# A nanobody against ribosomal protein uL24

The target was uL24, a protein of the large ribosomal subunit, from the Bacteroidota/Chlorobiota group. The site lay mostly on its β-strands, where hydrophobic side chains and a histidine sit near acidic residues and short loops.

Target sequence: MKLKIKKNDTVVVIAGNDKGKTGRVLEVIPDKMRILVEGINIRVKATRPNPNNQQGGLVHKEMPVHYSNVMLMDADKNPSRVGIRLSNKLDSKGKAIKVRYTKSNDKEI

Starting nanobody: QVQLQESGGGLVQAGGSLRLSCAAAGRTSGLRGMGWFRQAPGKEREFVGTMVLINGGTYYADSVKGRFIISRDNAKNTVYLQMNSLKPEDTAVYYCAALERLRSYTDWKQYWGQGTQVTVSS

The two are predicted to dock like this:
Amino acid sequence: MKLKIKKNDTVVVIAGNDKGKTGRVLEVIPDKMRILVEGINIRVKATRPNPNNQQGGLVHKEMPVHYSNVMLMDADKNPSRVGIRLSNKLDSKGKAIKVRYTKSNDKEI
Amino acid sequence: QVQLQESGGGLVQAGGSLRLSCAAAGRTSGLRGMGWFRQAPGKEREFVGTMVLINGGTYYADSVKGRFIISRDNAKNTVYLQMNSLKPEDTAVYYCAALERLRSYTDWKQYWGQGTQVTVSS
């Protein structure tokens, strides 16, 4: 399946414990249909002291979420599905370049 | 560089309450977490609780769950630790910790305050 969401898109979570929260896409993991979203699905780990960190430590880490649990936010801050269409620009072979757009407001991303 | 300043420590009777504050100064734009650790004499520093700054989510050690509450002010550069129903075993130096995300989302830098003493008498 081709992934329409890309790194640095802003998304909103539409299902699960983080429903309603928004964040920026940090990474896309296409082979697993998952993404990392800043501030979403955080795993908090406190490590006990060890030879490499004698004071212990605090770790916040975004864990992957499935594509079906998010929607892209359009320029008007509304959730939107993403479409693909031909633009009026041509590549080096004379073919129209495909672009993403937000279906909610019909704006190129 | 981030500087952390704790305040609010002191002496309190068992069953009482205290509120600790931790103010962050300097280049704070990269901070993504702020939280609390504590260290009793002769013991290792232990986790108390933390806040994920981007969304306000909080997480606590089991020993303080339901008694301690982390909150923040509107500027989001200061976090608080409201400690209720205090017990003598809560006696410790409390340290504020902050997490900065570096350019890679997998790289973190930790900052520590100097600590504030909390003493709970029986």

Residues are numbered sequentially along each chain, not by an antibody scheme. All structures and binding effects were computed, and none was measured. Each trial changed the best nanobody so far, called the template.

## CDR2 and the central strands

The first trial, T50R/V52L/N55G, was predicted to hold the target more loosely than the template. In the starting nanobody, T50 lay against target V44, L58 and H60 and hydrogen-bonded to the histidine. V52 touched target I42 and H60, while N55 met target K21 and hydrogen-bonded to the backbone of target G39. The variant could not be placed reliably. Crowding the strands and losing polar anchors are both plausible causes.

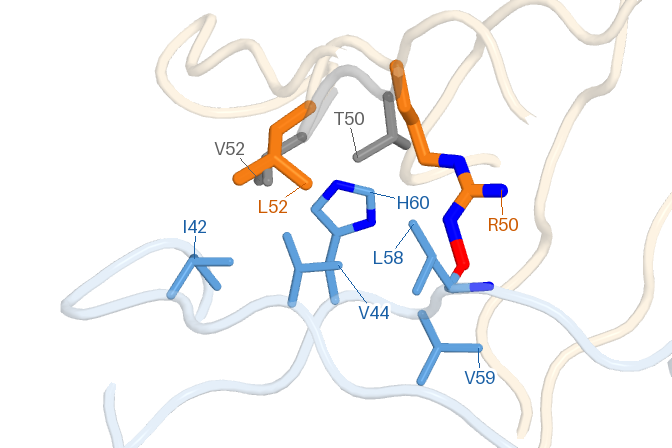
T50R and V52L near target I42, V44, L58 and H60, with old side chains gray, new ones orange and target residues blue. In every panel, a dashed line is a polar contact in that particular model; the text counts only contacts that most of the models share.

## Around target H60

The W108S variant performed on par with the template in the prediction. This CDR3 tryptophan only grazed target H60, and serine made no lasting contact. Nearby, binder L99 lost target V59, while Q110 settled against target L58 and W112 against target G57. The large ring appeared dispensable.

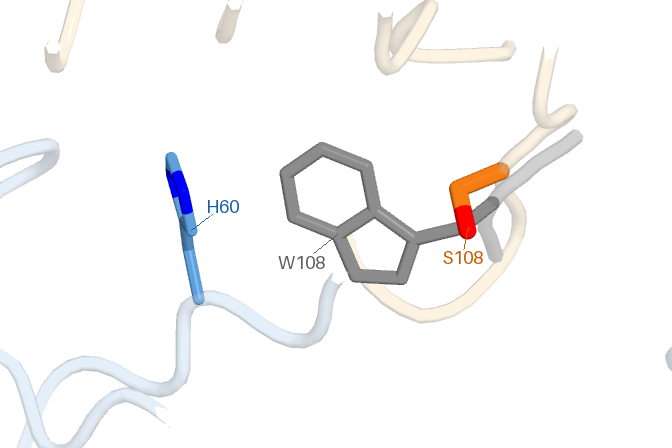
W108S beside target H60.

The computed effect of G33K was negative. G33, in CDR1, just reached target H60, and with lysine there the model found no dependable arrangement. A charged amine may be hard to accommodate so close to the target's strands.

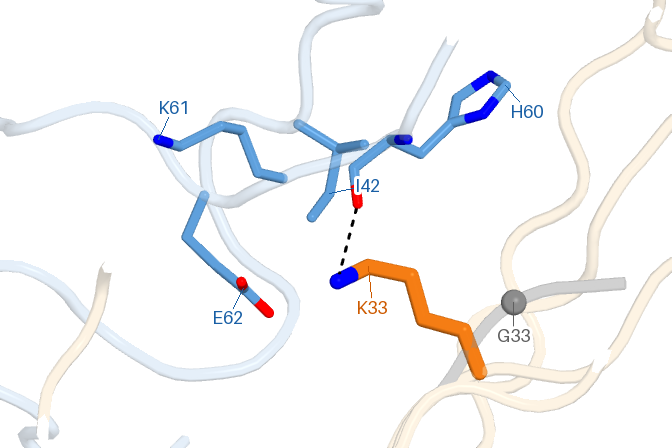
G33K with target I42, H60, K61 and E62.

After W108Q, the modelled grip was about as tight as the template's. Glutamine replaced the faint tryptophan contact with a hydrogen bond to the backbone of target H60, and binder Q110 again met target L58. An exposed hydrogen bond may gain little, since it merely replaces one to water.

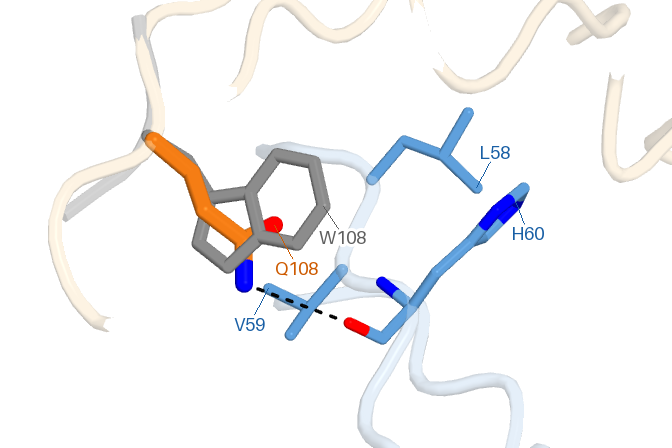
W108Q alongside target L58, V59 and H60.

## The hydrophobic stretch and its polar rim

The N55S/L99F/Y105F variant was predicted to perform worse than the template. In CDR3, L99 had covered target L58, V59 and H60, and Y105 had rested on target L26, E27 and L36, hydrogen-bonding to the glutamate. The changes removed that tyrosine's hydroxyl, shortened residue 55 and enlarged a central side chain. No convincing complex emerged to separate their effects.

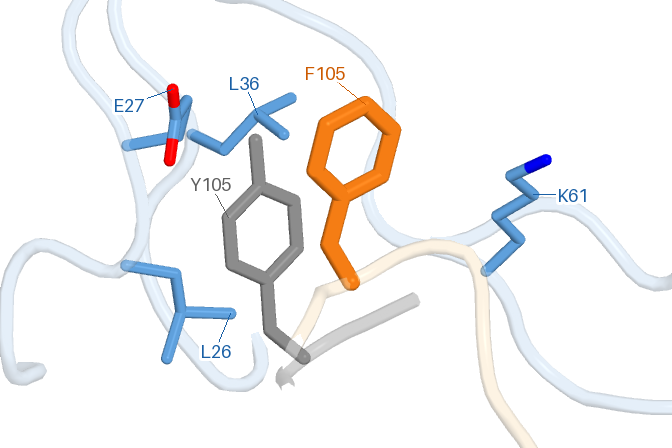
Y105F near target L26, E27, L36 and K61.

V52A/Y59Q/L99R had a negative effect on computed binding. Alanine offered less surface to target I42 and H60, glutamine removed the ring that lay on target V44, and arginine put a charge where leucine had met the hydrophobic strand. The binder's position became uncertain, perhaps because so much nonpolar contact was disturbed at once.

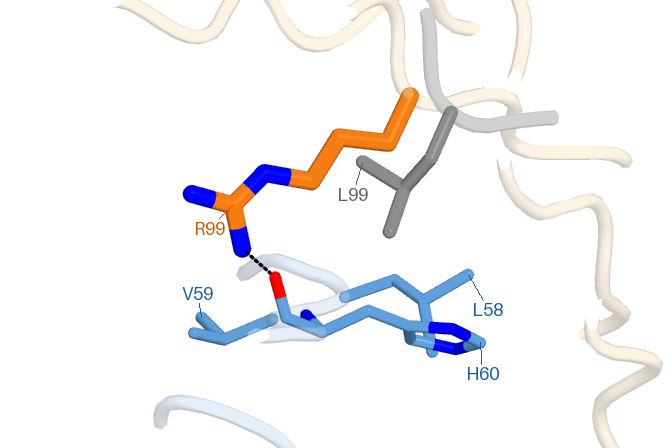
L99R facing target L58, V59 and H60.

With R32K/Y59F/L99K, the binder was expected to hold on more loosely than the template, and it had no well-defined placement. R32 had formed a salt bridge with target E38, which lysine could in principle retain, and F59 kept an aromatic ring. That makes the charge at position 99 the natural suspect, although it was not tested alone.

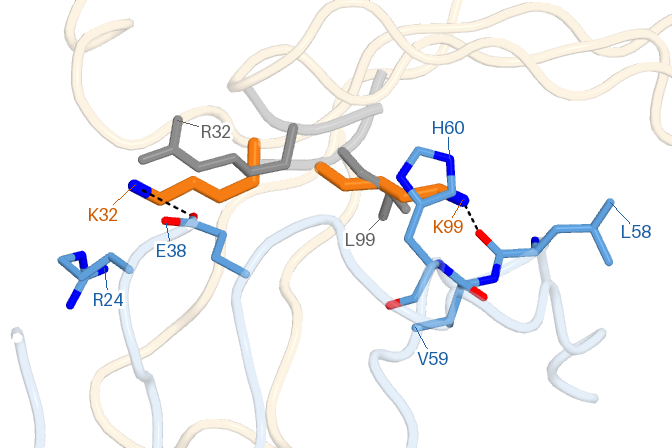
L99K and R32K with target R24, E38, L58, V59 and H60.

## CDR1 and CDR3 along the target strand

The G33A variant fared worse than the template in the model. Just a methyl group added near target H60 left the docking unresolved, so charge could not be the whole story at this position. The contacts did not explain this sensitivity.

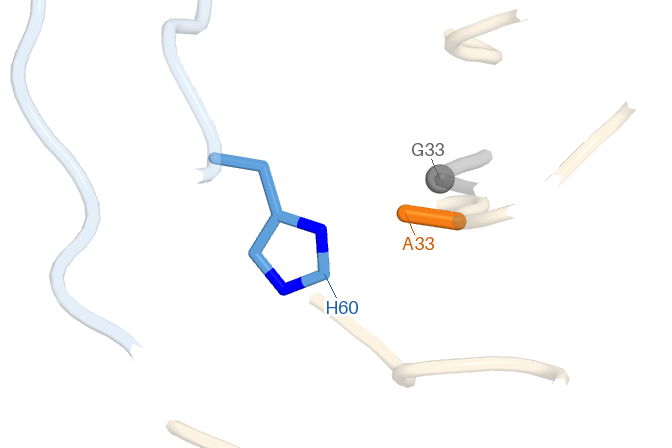
G33A next to target H60.

The predicted effect of Q110M was positive. Q110, in CDR3, had touched target G57 and hydrogen-bonded to the backbone of target L58. Methionine gave up that bond but lay against both residues, and binder W108 gained contact with target V59. In this arrangement, nonpolar contact apparently outweighed the hydrogen bond. The Q110M variant became the template.

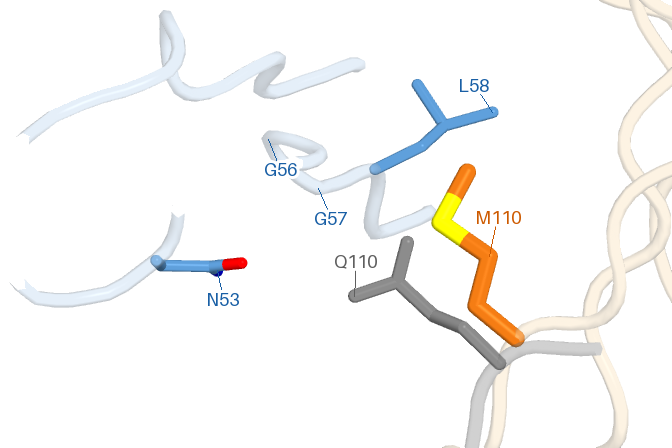
Q110M near target N53, G56, G57 and L58.

After R32Y/G33K/Y105S, the modelled hold was far looser than the new template's, with no trustworthy placement. The changes removed the charge that paired with target E38 and the tyrosine that met target L26 and E27. They also included the lysine that had been unfavorable alone, so the loss could not be pinned on either rim contact.

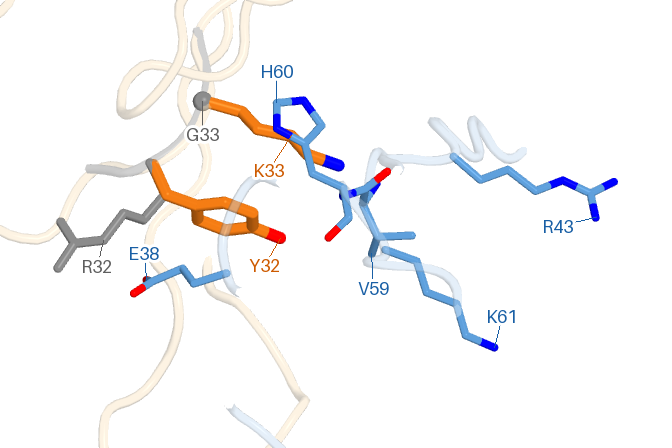
R32Y and G33K, with the variant laid onto the earlier design's pose, near target E38, R43, V59, H60 and K61.

L99F by itself performed far worse than the template in the prediction. Leucine had fitted against target L58, V59 and H60, whereas phenylalanine yielded no reliable complex. Hydrophobicity alone was evidently insufficient, and the rigid ring may not have fitted with these neighbors in this orientation.

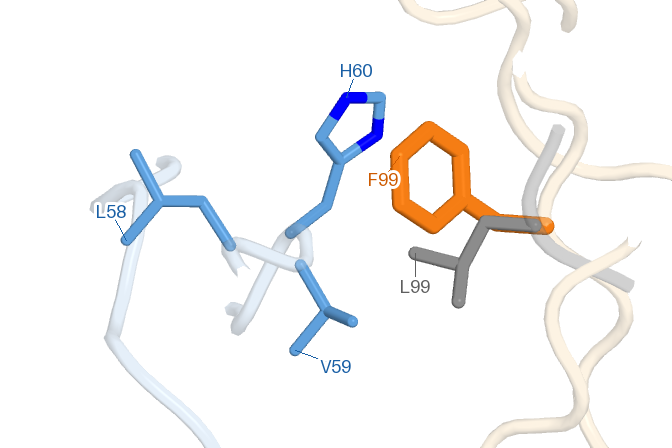
L99F opposite target L58, V59 and H60.

The computed effect of G33F/I54F/L99F was positive. F33 lay against target I42 and H60, where glycine had offered almost nothing. F54 kept the isoleucine's contact with target E38 and added G39, while F99 met target V59 and H60 but not L58.

The whole binder shifted. Its framework residue E44 left target P49, and F47 left target A46 and L58. Meanwhile binder F37 reached target V44, V52 reached target G39, and N55 added a hydrogen bond to the backbone of target T22. Since L99F alone had been so unfavorable, one or both of the other rings probably allowed a seating that suited it. F33 could also supply a broad nonpolar face that alanine and lysine lacked. All three changes were carried forward.

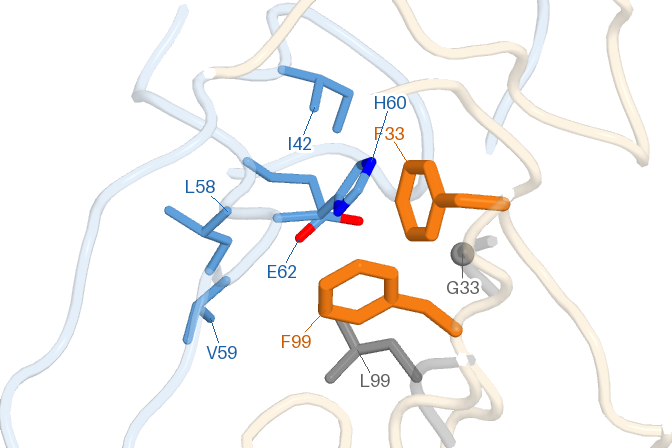
L99F and G33F with target I42, L58, V59, H60 and E62.

## The aromatic cluster and the acidic edge

With F33Y/N55W/Y105F, the binder was predicted to hold far more loosely than this template. The changes added a hydroxyl near target I42 and H60, replaced the amide that bonded to the backbone of target T22 and G39 with a bulky indole, and removed the hydroxyl that bonded to target E27. Any of these could have mattered, and no dependable structure was available to distinguish them.

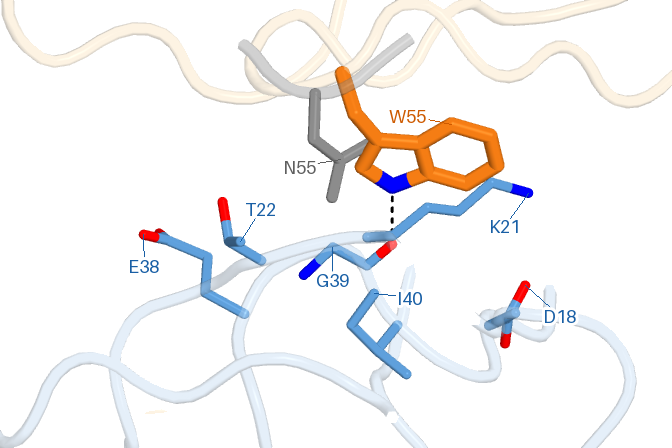
N55W among target D18, K21, T22, E38, G39 and I40.

W108S, tried on the phenylalanine-rich template, again performed on par in the model. Tryptophan now rested on target V59 and serine had no persistent partner, so that contact seemed to contribute little. W108 stayed for the next trial.

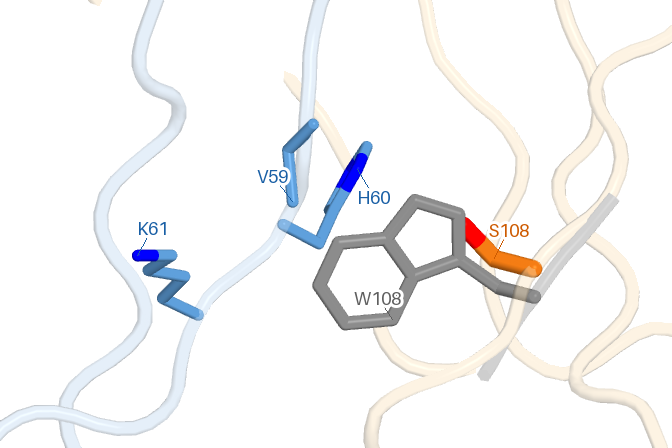
W108S near target V59, H60 and K61.

R32W/F33G/R101Y had a strongly negative predicted effect, and the complex became ill-defined. The arginines had formed salt bridges, R32 with target E38 and R101 with target E62. Restoring G33 also removed the ring against target I42 and H60, leaving F99 with the neighbor it had in the unfavorable single change. The salt bridges therefore need not have been the cause.

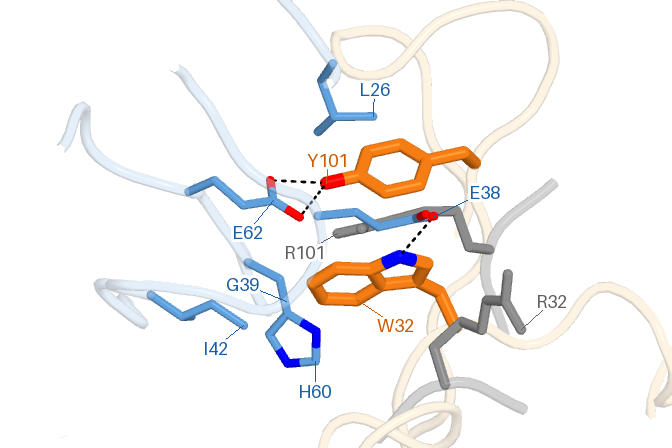
R32W and R101Y with target L26, E38, G39, I42, H60 and E62.

After W108R, the modelled hold was looser than the template's. Arginine traded the contact with target V59 for a salt bridge to target E62. Losing the ring had been harmless with serine, so the arginine itself was the likelier problem. It may have competed with binder R101, which already paired with that glutamate.

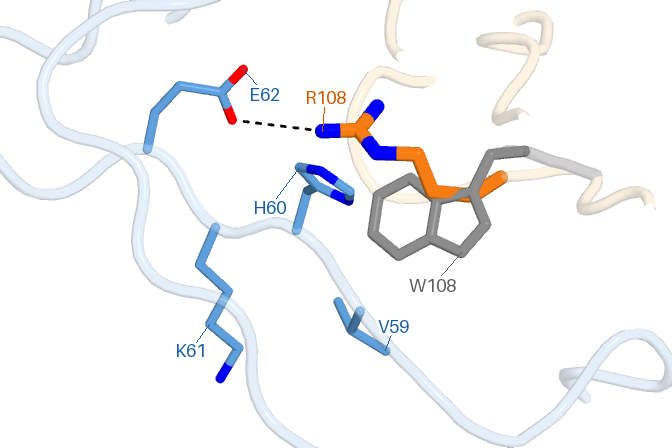
W108R beside target V59, H60, K61 and E62.

## The periphery of CDR3 and CDR1

The S104G/W108S/M110Q variant was predicted to outperform the template. Neither serine nor glycine at 104 had a stable target contact. S108 gave up target V59 and just brushed target N53. M110 by now only grazed target L58, and the restored glutamine lightly touched target G56, G57 and L58. Binder N55 lost its bond to target T22, and F99 lost target V59.

These contacts did not explain the gain. W108S alone had been neutral, which points to the other changes or to the combination. Glycine may have eased the loop's conformation, and methionine may have lost its advantage when the binder shifted. This variant became the template.

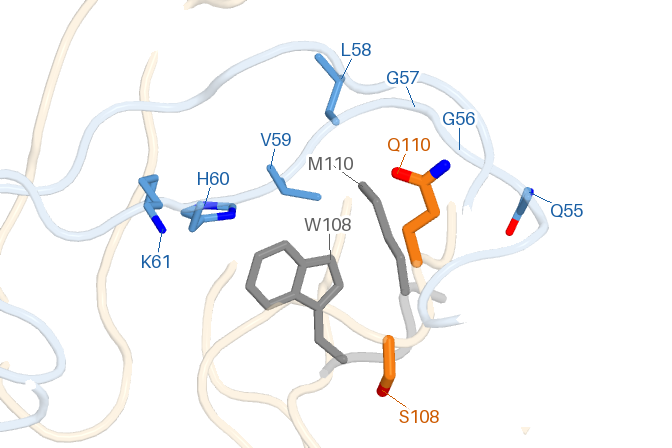
W108S and M110Q along target residues Q55 to K61.

The computed effect of R32E was positive, and the change was kept. R32 no longer had a steady partner in this template, so there was no salt bridge to lose. Glutamate brought a like charge near target E38, which would ordinarily be unfavorable. However, binder Y105 gained a hydrogen bond to that same target glutamate, and Q110 settled against target G57. The benefit was probably indirect, perhaps through a small adjustment of the loops.

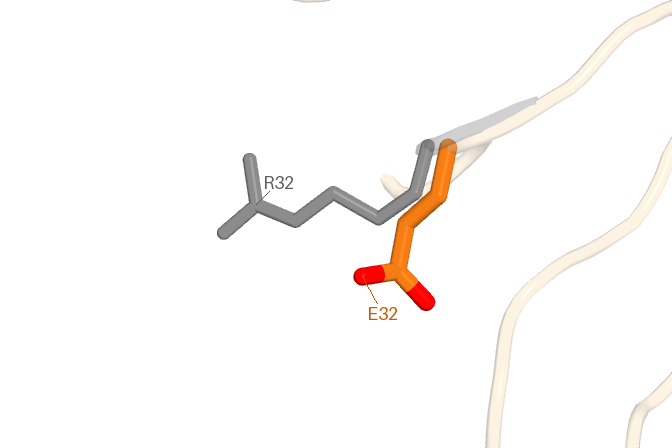
R32E, with no target residue close enough to be drawn.

## The interface as a whole

The best design overall carried R32E/G33F/I54F/L99F/S104G/W108S. It was predicted to bind far better than the starting nanobody, with a confidently modelled interface.

Final nanobody: QVQLQESGGGLVQAGGSLRLSCAAAGRTSGLEFMGWFRQAPGKEREFVGTMVLFNGGTYYADSVKGRFIISRDNAKNTVYLQMNSLKPEDTAVYYCAAFERLRGYTDSKQYWGQGTQVTVSS

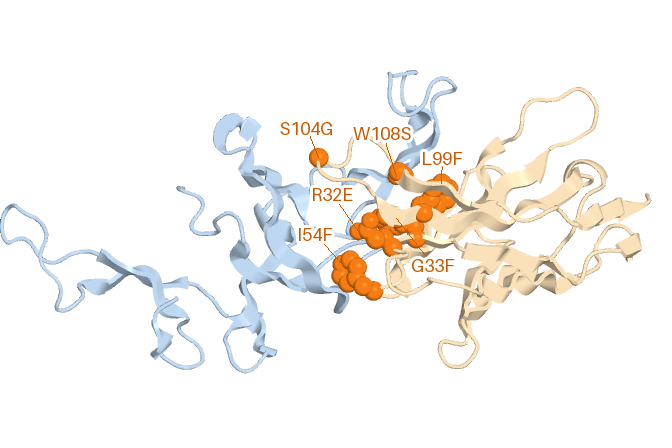
The final complex, with the target pale blue, the binder pale orange and side chains that differ from the start shown as orange spheres.

The predictions favor nonpolar cover for target I42, V44, L58 and H60. Binder F33 and F99 both met the histidine, with T50 hydrogen-bonded to it, while framework F37, F47 and W112 covered target V44 and L58. Binder V52 and F54 lay against target G39. The phenylalanines at 33, 54 and 99 were favored as a set, and F99 without the other two was unfavorable.

Around that core, the final model used polar side chains. Binder N55 bonded to the backbone of target G39, Y59 to target D18 and the N41 backbone, Y105 to target E38, and Q110 to the target L58 backbone. R101 paired with target E62 and bonded to the H60 backbone. Most of these were never changed alone, so their individual worth is uncertain. Position 108 tolerated serine or glutamine, and position 32 did better with glutamate than with an unpaired arginine.

The predictions argue against lysine or alanine at 33 and arginine at 108. Less directly, because these came with other changes, they also discourage a positive charge at 99 and replacing N55 or Y105.